Side-chain edits to a minibinder against an Odoribacter sigma-24 subunit

The target was an ECF-subfamily sigma-24 subunit of RNA polymerase from Odoribacter. Its site was mostly helical and combined aromatic and aliphatic side chains with several acidic ones. All structures and outcomes described here were computed, not measured.

Target sequence: MDKNTTYQTGNTAATKFESLVNRLYVSLCFAANRFLGDKTAAQDIVQEAFARLWELQGKNKNIENIDNYMYMLVHNLSLEWLRTRKLQAKYLNNHPLKEVNIFNVIVEADVAMQILAEIEKLPPRSKQVMQLAFQGLDNQQIAQEINISVSSVKTLKYKSIDKLKAIFSSDTLLKILMIFG

Starting binder, 63 residues: MSFAERLARLPIMLRIFFRILERYLRRLRRAPSSEDAEEVEEEIEEATRTFEEFVERWLRPLQ

Here is the predicted structure of the unmutated complex.
């Protein structure tokens, strides 16, 4: 006798992961390539990001907004790639290493999750604008995506950043301004 | 999605899967104990089964 009482079909971990790759892979590569100017590096970084996501999901870590998480992860991996490349260039030129401002833009996953959680609390239009900005779209792209003026995008961003300033510390605010400004 | 569209996307999933395996193999080589190594081996087995599901679904057209 079959112990079966309920089957769950068509919604497995494999199906969810494949759907996410199909939905995000090309746009993540495009965003990384715009940032890096290196198509091969962009592809490697995006593939690494999905591999890290797989490992996190195997450890049952909850991710509230996985799309925004993936854009944040690709962004941070891109910054690490640039930092490593600058260190290699300085090493080859036999130049003493100093702190480079680009390293101050690295956003840790915990901070990104806190920022995303506060973005979820924003009014609907502001939330849409900030989520798209977090994904790497510029003001014109956001305006086209949600069918509003570029001027309205700028106003909504400014208001949203003001609200976030009231919630986060000065160090976190700097990271917010570097992501959204 | 047509069969041809499925095949065009299979290399991306393969590249991601091999990167997943590379990460697990690196963890296995660095495992500090046999208990940690066994945990990684279980994760490899699960990832392999999941990848087999990808391949089967990609190679078998549905209605």
């Amino acid at each position: 006798m079959d112990k079966n009482t309920t089957y769950q079909t068509g919604n497995t971990a494999a199906t969810k992961f494949e759907s996410l790759v199909n939905r995000l892979y090309v746009s993540l590569c495009f965003a990384a390539n715009r940032f890096l100017g290196d198509k091969t590096a962009a592809q490697d970084i995006v593939q690494e990001a999905f591999a890290r996501l797989w490992e996190l999901q195997g450890k049952n870590k909850n991710i509230e907004n996985i799309d925004n998480y993936m854009y944040m992860l690709v962004h941070n991996l891109s910054l690490e790639w640039l930092r490593t490349r600058k260190l290699q260039a300085k090493y080859l030129n036999n130049h003493p290493l100093k702190e480079v401002n680009i390293f101050n833009v690295i956003v840790e996953a915990d901070v990104a999750m806190q920022i995303l959680a506060e973005i979820e609390k924003l009014p609907p239009r502001s939330k849409q604008v900030m989520q798209l900005a977090f994904q790497g779209l510029d003001n014109q792209q956001i305006a086209q995506e949600i069918n509003i003026s570029v001027s309205s995008v700028k106003t909504l961003k400014y208001k949203s950043i003001d609200k976030l300033k009231a919630i986060f510390s000065s160090d976190t605010l700097l990271k917010i301004l570097m992501i959204f400004g | 999605m047509s069969f041809a569209e499925r095949l065009a996307r299979l290399p991306i999933m393969l590249r991601i899967f091999f990167r997943i395996l590379e990460r697990y193999l690196r963890r296995l080589r660095r495992a500090p104990s046999s208990e940690d190594a066994e945990e990684v081996e279980e994760e490899i087995e699960e990832a392999t089964r999941t990848f087999e599901e990808f391949v089967e679904r990609w190679l078998r057209p549905l209605q």

At the start, binder helix 1 laid Met13, Ile16 and Ile20 on a hydrophobic patch formed by target Phe17, Val21, Phe50, Ala51 and Trp54, while its arginines paired with target Asp44, Glu48 and Glu55. Helix 2 contacted target Ala14, Phe17, Glu18 and Trp54. Each design was made by editing the current lead, the best binder so far, and was compared with it.

1. After p.Ala8Arg, p.Pro11Arg and p.Phe54Ile, predicted affinity was higher. On helix 2, Ile54 kept the phenylalanine's contact with target Glu18 but not those with Ala14 and Phe17. On helix 1, Arg8 only grazed target Val26, position 11 still made no lasting contact, and Tyr24 gained packing against target Glu55. The contacts did not reveal which edit helped, and all three were carried forward.

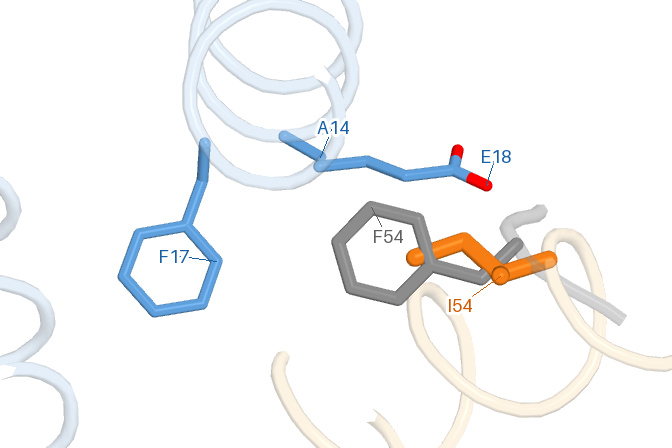
The p.Phe54Ile edit, with the old side chain in gray, the new one in orange, and target Ala14, Phe17 and Glu18 in blue. Here and below, any dashes link polar atoms that lie close in one sampled model; some don't hold up in repeat predictions, and the text doesn't count them.

2. The p.Tyr24Arg variant was predicted to reduce affinity sharply. The helix 1 tyrosine had hydrogen-bonded to target Trp54 and packed against both Trp54 and Glu55, whereas arginine scarcely reached either. A flexible, charged chain was probably a poor substitute for a flat ring beside the indole.

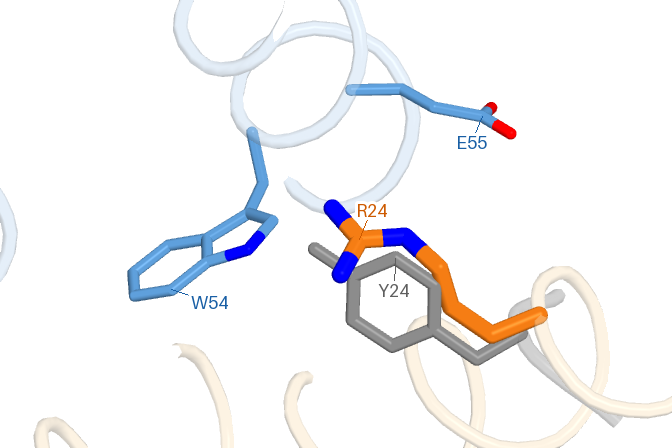
The p.Tyr24Arg edit beside target Trp54 and Glu55.

3. With p.Arg9Lys, p.Arg27Leu and p.Ile54Lys, the binder was predicted to grip the target far less well. The replaced residues had contacted target Asn22, Glu55 and Glu18, respectively. The variant could not be placed reliably, so its contacts were unknown. A charge at binder position 54, near the hydrophobic patch, was one possible cause.

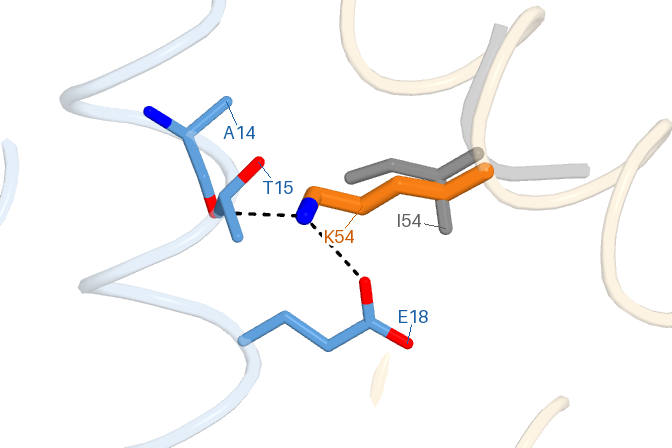
The p.Ile54Lys edit with target Ala14, Thr15 and Glu18.

4. Together, p.Arg23Lys and p.Ala47Glu made computed binding much weaker. Binder Arg23 had formed salt bridges with target Glu48 and Glu55, and lysine kept only the first. On helix 2, Glu47 gained a hydrogen bond to target Trp54, while binder Tyr24 lost both its bond and its packing there. Either disturbance could have been costly.

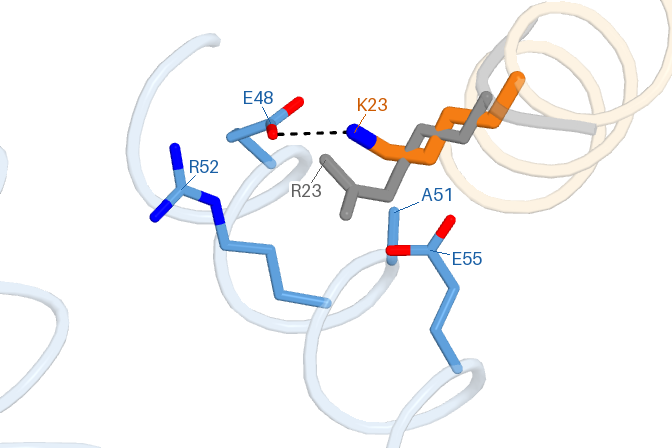
The p.Arg23Lys edit among target Glu48, Ala51, Arg52 and Glu55.

5. The modeled complex suggested that p.Arg15Phe left binding about the same, and the edit was not kept. Both side chains rested against target Gln47, so this helix 1 contact apparently did not require a charge.

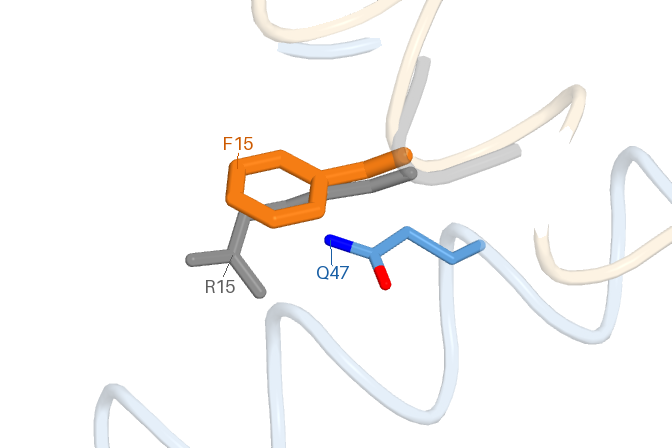
The p.Arg15Phe edit next to target Gln47.

6. After p.Ile12Met and p.Arg19Phe, predicted affinity was far lower. Binder Met12 preserved the contact with target Tyr25. Binder Phe19 lay against target Asp44, Gln47 and Glu48 but could not replace the arginine's salt bridges to the two acids. Covering carboxylates with a nonpolar ring was the likelier problem, although the edits were not separated.

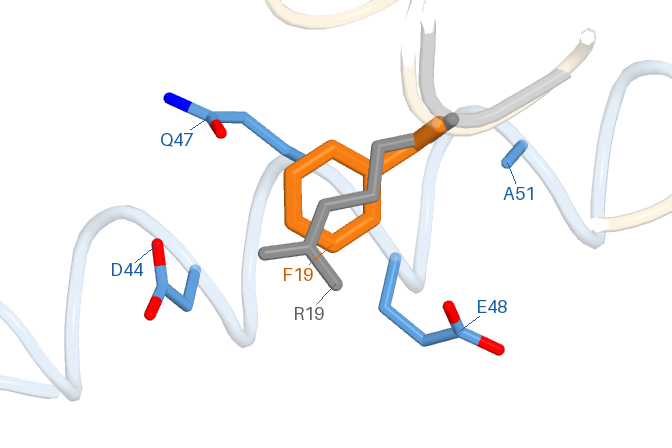
The p.Arg19Phe edit with target Asp44, Gln47, Glu48 and Ala51.

7. With p.Ile12Trp and p.Ile16Tyr, the binder's modeled hold on the target was much poorer. Binder Ile12 had touched target Tyr25, and binder Ile16 had nestled among target Phe17, Val21, Gln47 and Phe50. No dependable binding geometry emerged for the variant. The larger rings may not have fitted, particularly at the enclosed position 16.

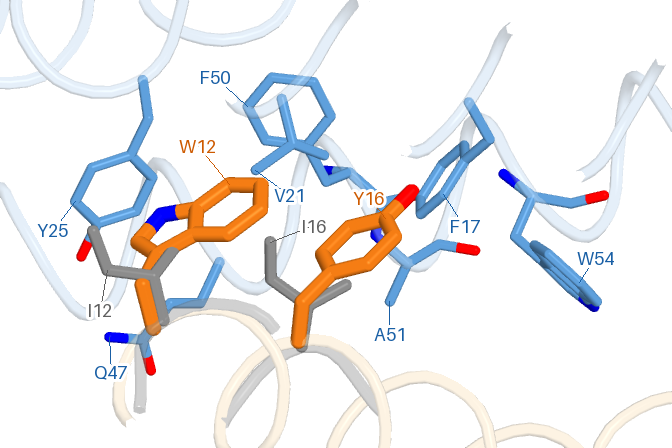
The p.Ile16Tyr and p.Ile12Trp edits laid onto the earlier design's pose, with target Phe17, Val21, Tyr25, Qln47, Phe50, Ala51 and Trp54.

8. The p.Glu53Leu variant was roughly neutral for predicted affinity and was not adopted. The helix 2 glutamate had brushed target Asn11, and leucine brushed target Gly10 and Asn11, probably too lightly for its hydrophobic surface to matter.

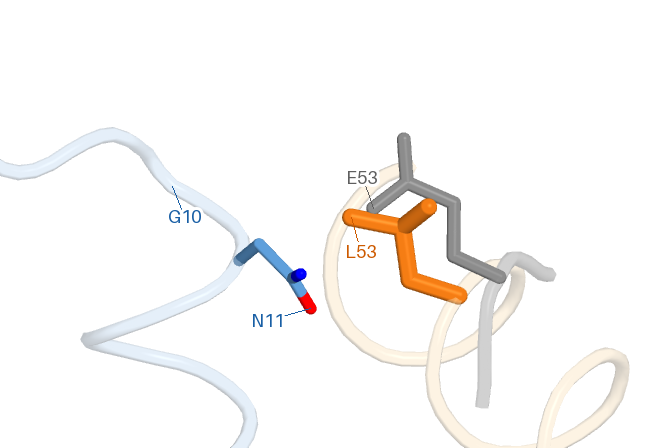
The p.Glu53Leu edit near target Gly10 and Asn11.

9. Combining p.Arg15Leu, p.Ile20Leu and p.Glu53Leu made little difference to computed binding. Binder Leu15 still met target Gln47, Leu20 added target Glu55 to its contacts with Ala51 and Trp54, and Leu53 settled against target Gly10. However, binder Tyr24 and Ile54 lost their packing with target Trp54 and Glu18, respectively. Gains and losses may have cancelled, and the current lead stood.

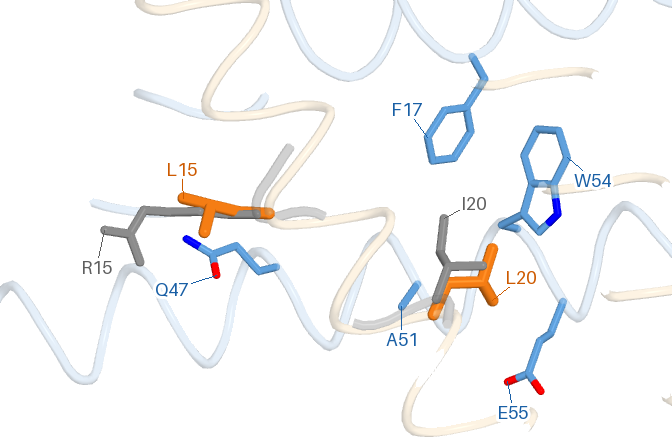
The p.Ile20Leu and p.Arg15Leu edits with target Phe17, Gln47, Ala51, Trp54 and Glu55.

10. Modeling indicated that p.Arg49Tyr loosened binding. The helix 2 arginine had only skimmed target Tyr7, and tyrosine made no persistent contact. So small a change in contacts did not explain the result.

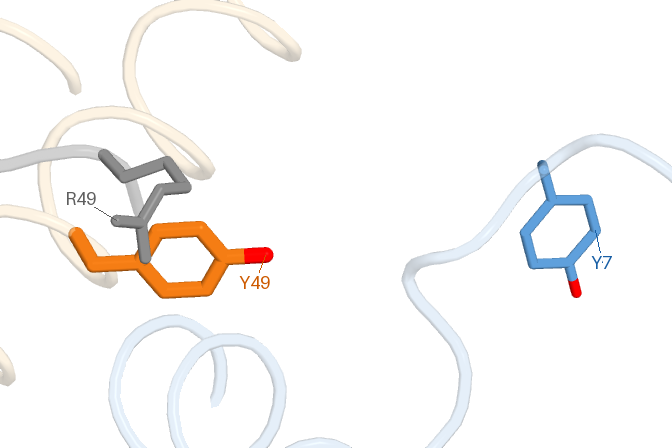
The p.Arg49Tyr edit with target Tyr7.

11. After p.Arg57Gly, expected affinity was lower. The salt bridge from helix 2 to target Glu18 disappeared, and the binder shifted on the target. The ion pair may have anchored this end of the helix, which glycine could also have made more flexible.

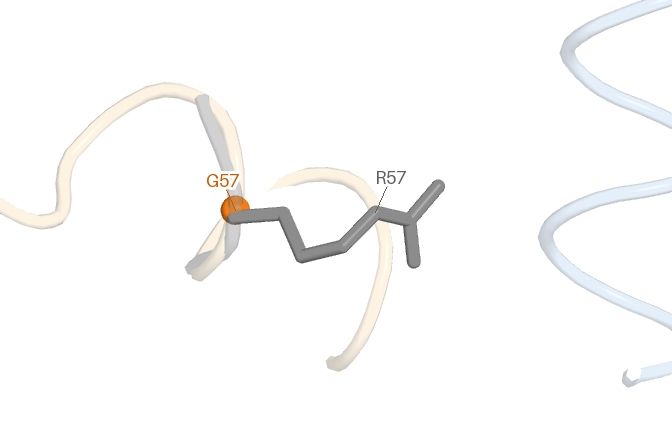
The p.Arg57Gly edit, with the old binder laid onto the new pose and no target residue close enough to draw.

12. The variant carrying p.Arg27Ala, p.Arg49Tyr and p.Ile54Leu was predicted to reduce affinity. Binder Tyr49 now packed against target Tyr7, and Leu54 reached target Ala14 as well as Glu18, but Ala27 gave up the salt bridge to target Glu55. Because p.Arg49Tyr had been unfavorable alone, the decline could not be assigned to the missing bridge.

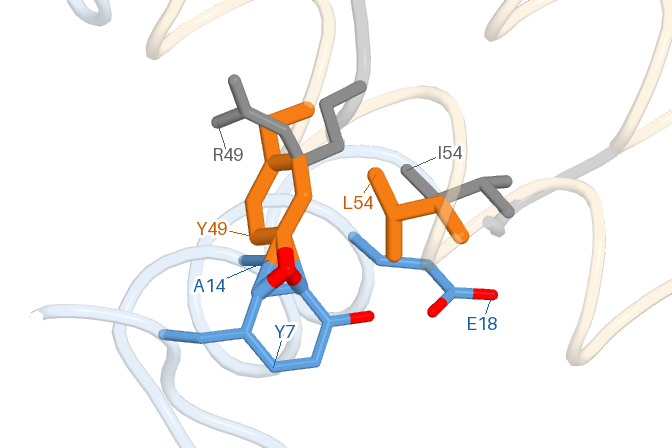
The p.Ile54Leu and p.Arg49Tyr edits with target Tyr7, Ala14 and Glu18.

13. With p.Met13Phe and p.Arg15Ala, the predicted grip was about the same, and neither edit was retained. Binder Phe13 kept target Glu18 and Val21 but lost Phe17, and binder Arg9 left target Asn22. Binder Phe51 perhaps compensated by gaining target Phe17 and Trp54. Even alanine at position 15 still touched target Gln47.

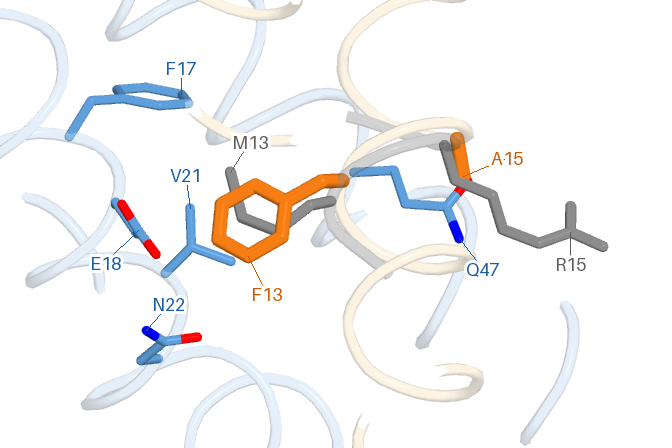
The p.Met13Phe and p.Arg15Ala edits with target Phe17, Glu18, Val21, Asn22 and Gln47.

14. The pair p.Arg19Lys and p.Arg27Glu made predicted binding stronger. Binder Lys19 lay along target Asp44, Gln47 and Glu48, keeping a salt bridge only to Asp44. Binder Glu27 placed a like charge beside target Glu55, where arginine had formed a bridge, and binder Trp58 lost its hydrogen bond to target Glu18. These contacts did not account for the gain. Both edits entered the current lead.

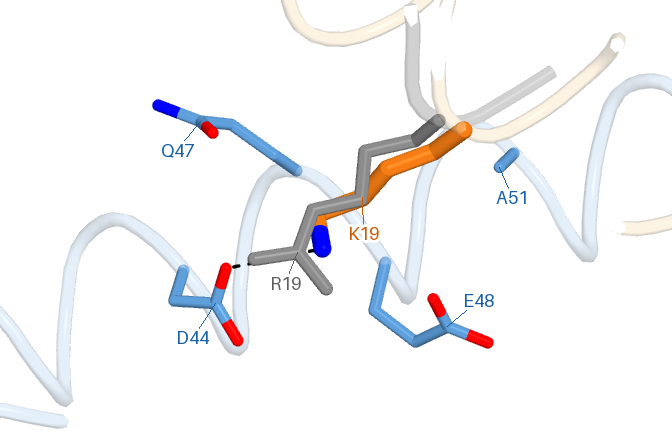
The p.Arg19Lys edit among target Asp44, Gln47, Glu48 and Ala51.

15. The modeled complex suggested that p.Ala47Asn with p.Thr50Tyr greatly loosened binding. Binder Asn47 added a hydrogen bond to target Trp54, and Tyr50 stayed on that ring while exchanging target Ala14 for Gly10. Binder Trp58 regained its bond to target Glu18, but binder Tyr24 lost its packing against target Trp54. As in design 4, added bulk on helix 2 may have crowded the indole.

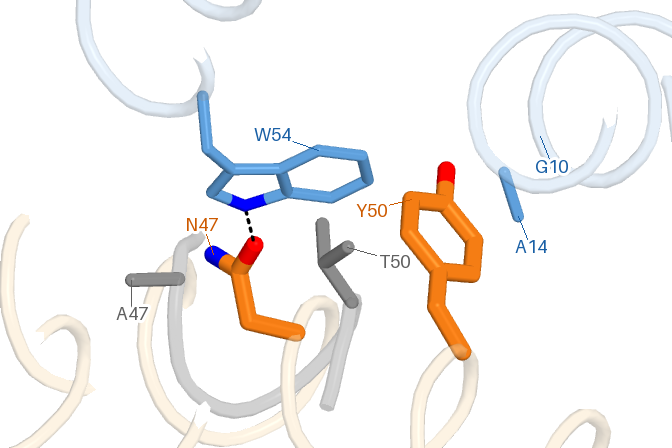
The p.Thr50Tyr and p.Ala47Asn edits with target Gly10, Ala14 and Trp54.

16. After p.Thr50Ala, predicted affinity was higher, and the edit was kept. Alanine touched target Ala14 and Trp54 just as threonine had, so no new partner at this position explained the gain. A small side chain without a hydroxyl may have suited this nonpolar spot, and alanine also favors a helix more than threonine does.

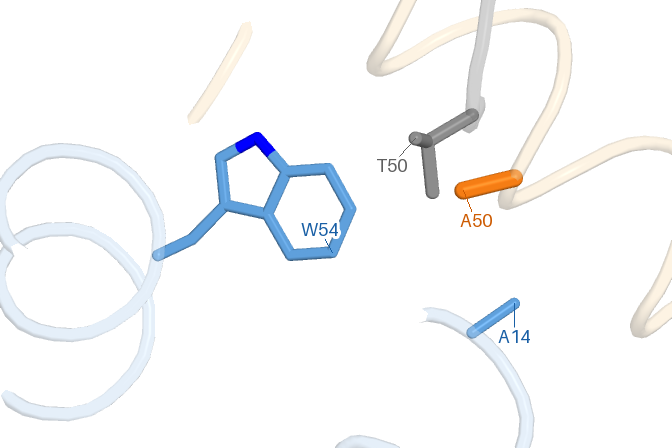
The p.Thr50Ala edit beside target Ala14 and Trp54.

Design 16 was the best overall and was predicted to bind far better than the starting binder. It carried p.Ala8Arg, p.Pro11Arg, p.Arg19Lys, p.Arg27Glu, p.Thr50Ala and p.Phe54Ile. In its confidently modeled interface, binder Glu27 formed a salt bridge with target Lys59, a possible reason that an acid suited that position, and binder Glu53 hydrogen-bonded to target Thr12.

Final sequence: MSFAERLRRLRIMLRIFFKILERYLRELRRAPSSEDAEEVEEEIEEATRAFEEIVERWLRPLQ

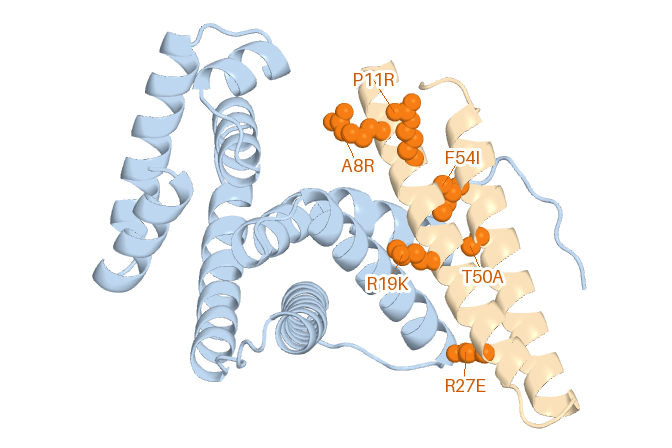
The whole final complex, with the target in pale blue, the binder in pale orange, and side chains that differ from the start as orange spheres.

Overall, the predictions favored hydrophobic side chains at binder positions 12, 13, 16 and 20, with Tyr24 against target Trp54. They favored positive charges at binder positions 19 and 23, facing target Asp44, Glu48 and Glu55, and binder Arg57 opposite target Glu18. On helix 2, the preferred combination was alanine at 47 and 50, arginine at 49 and isoleucine at 54. Binder position 15 tolerated varied side chains, 53 accepted leucine, and 27 did not need a positive charge.

Single edits argued against arginine at binder position 24, tyrosine at 49 and glycine at 57. With less certainty, because the edits came in groups, the predictions also disfavored large rings at 12, 16, 19 and 50, lysine at 23 or 54, and larger polar residues at 47, even when these added a hydrogen bond to target Trp54.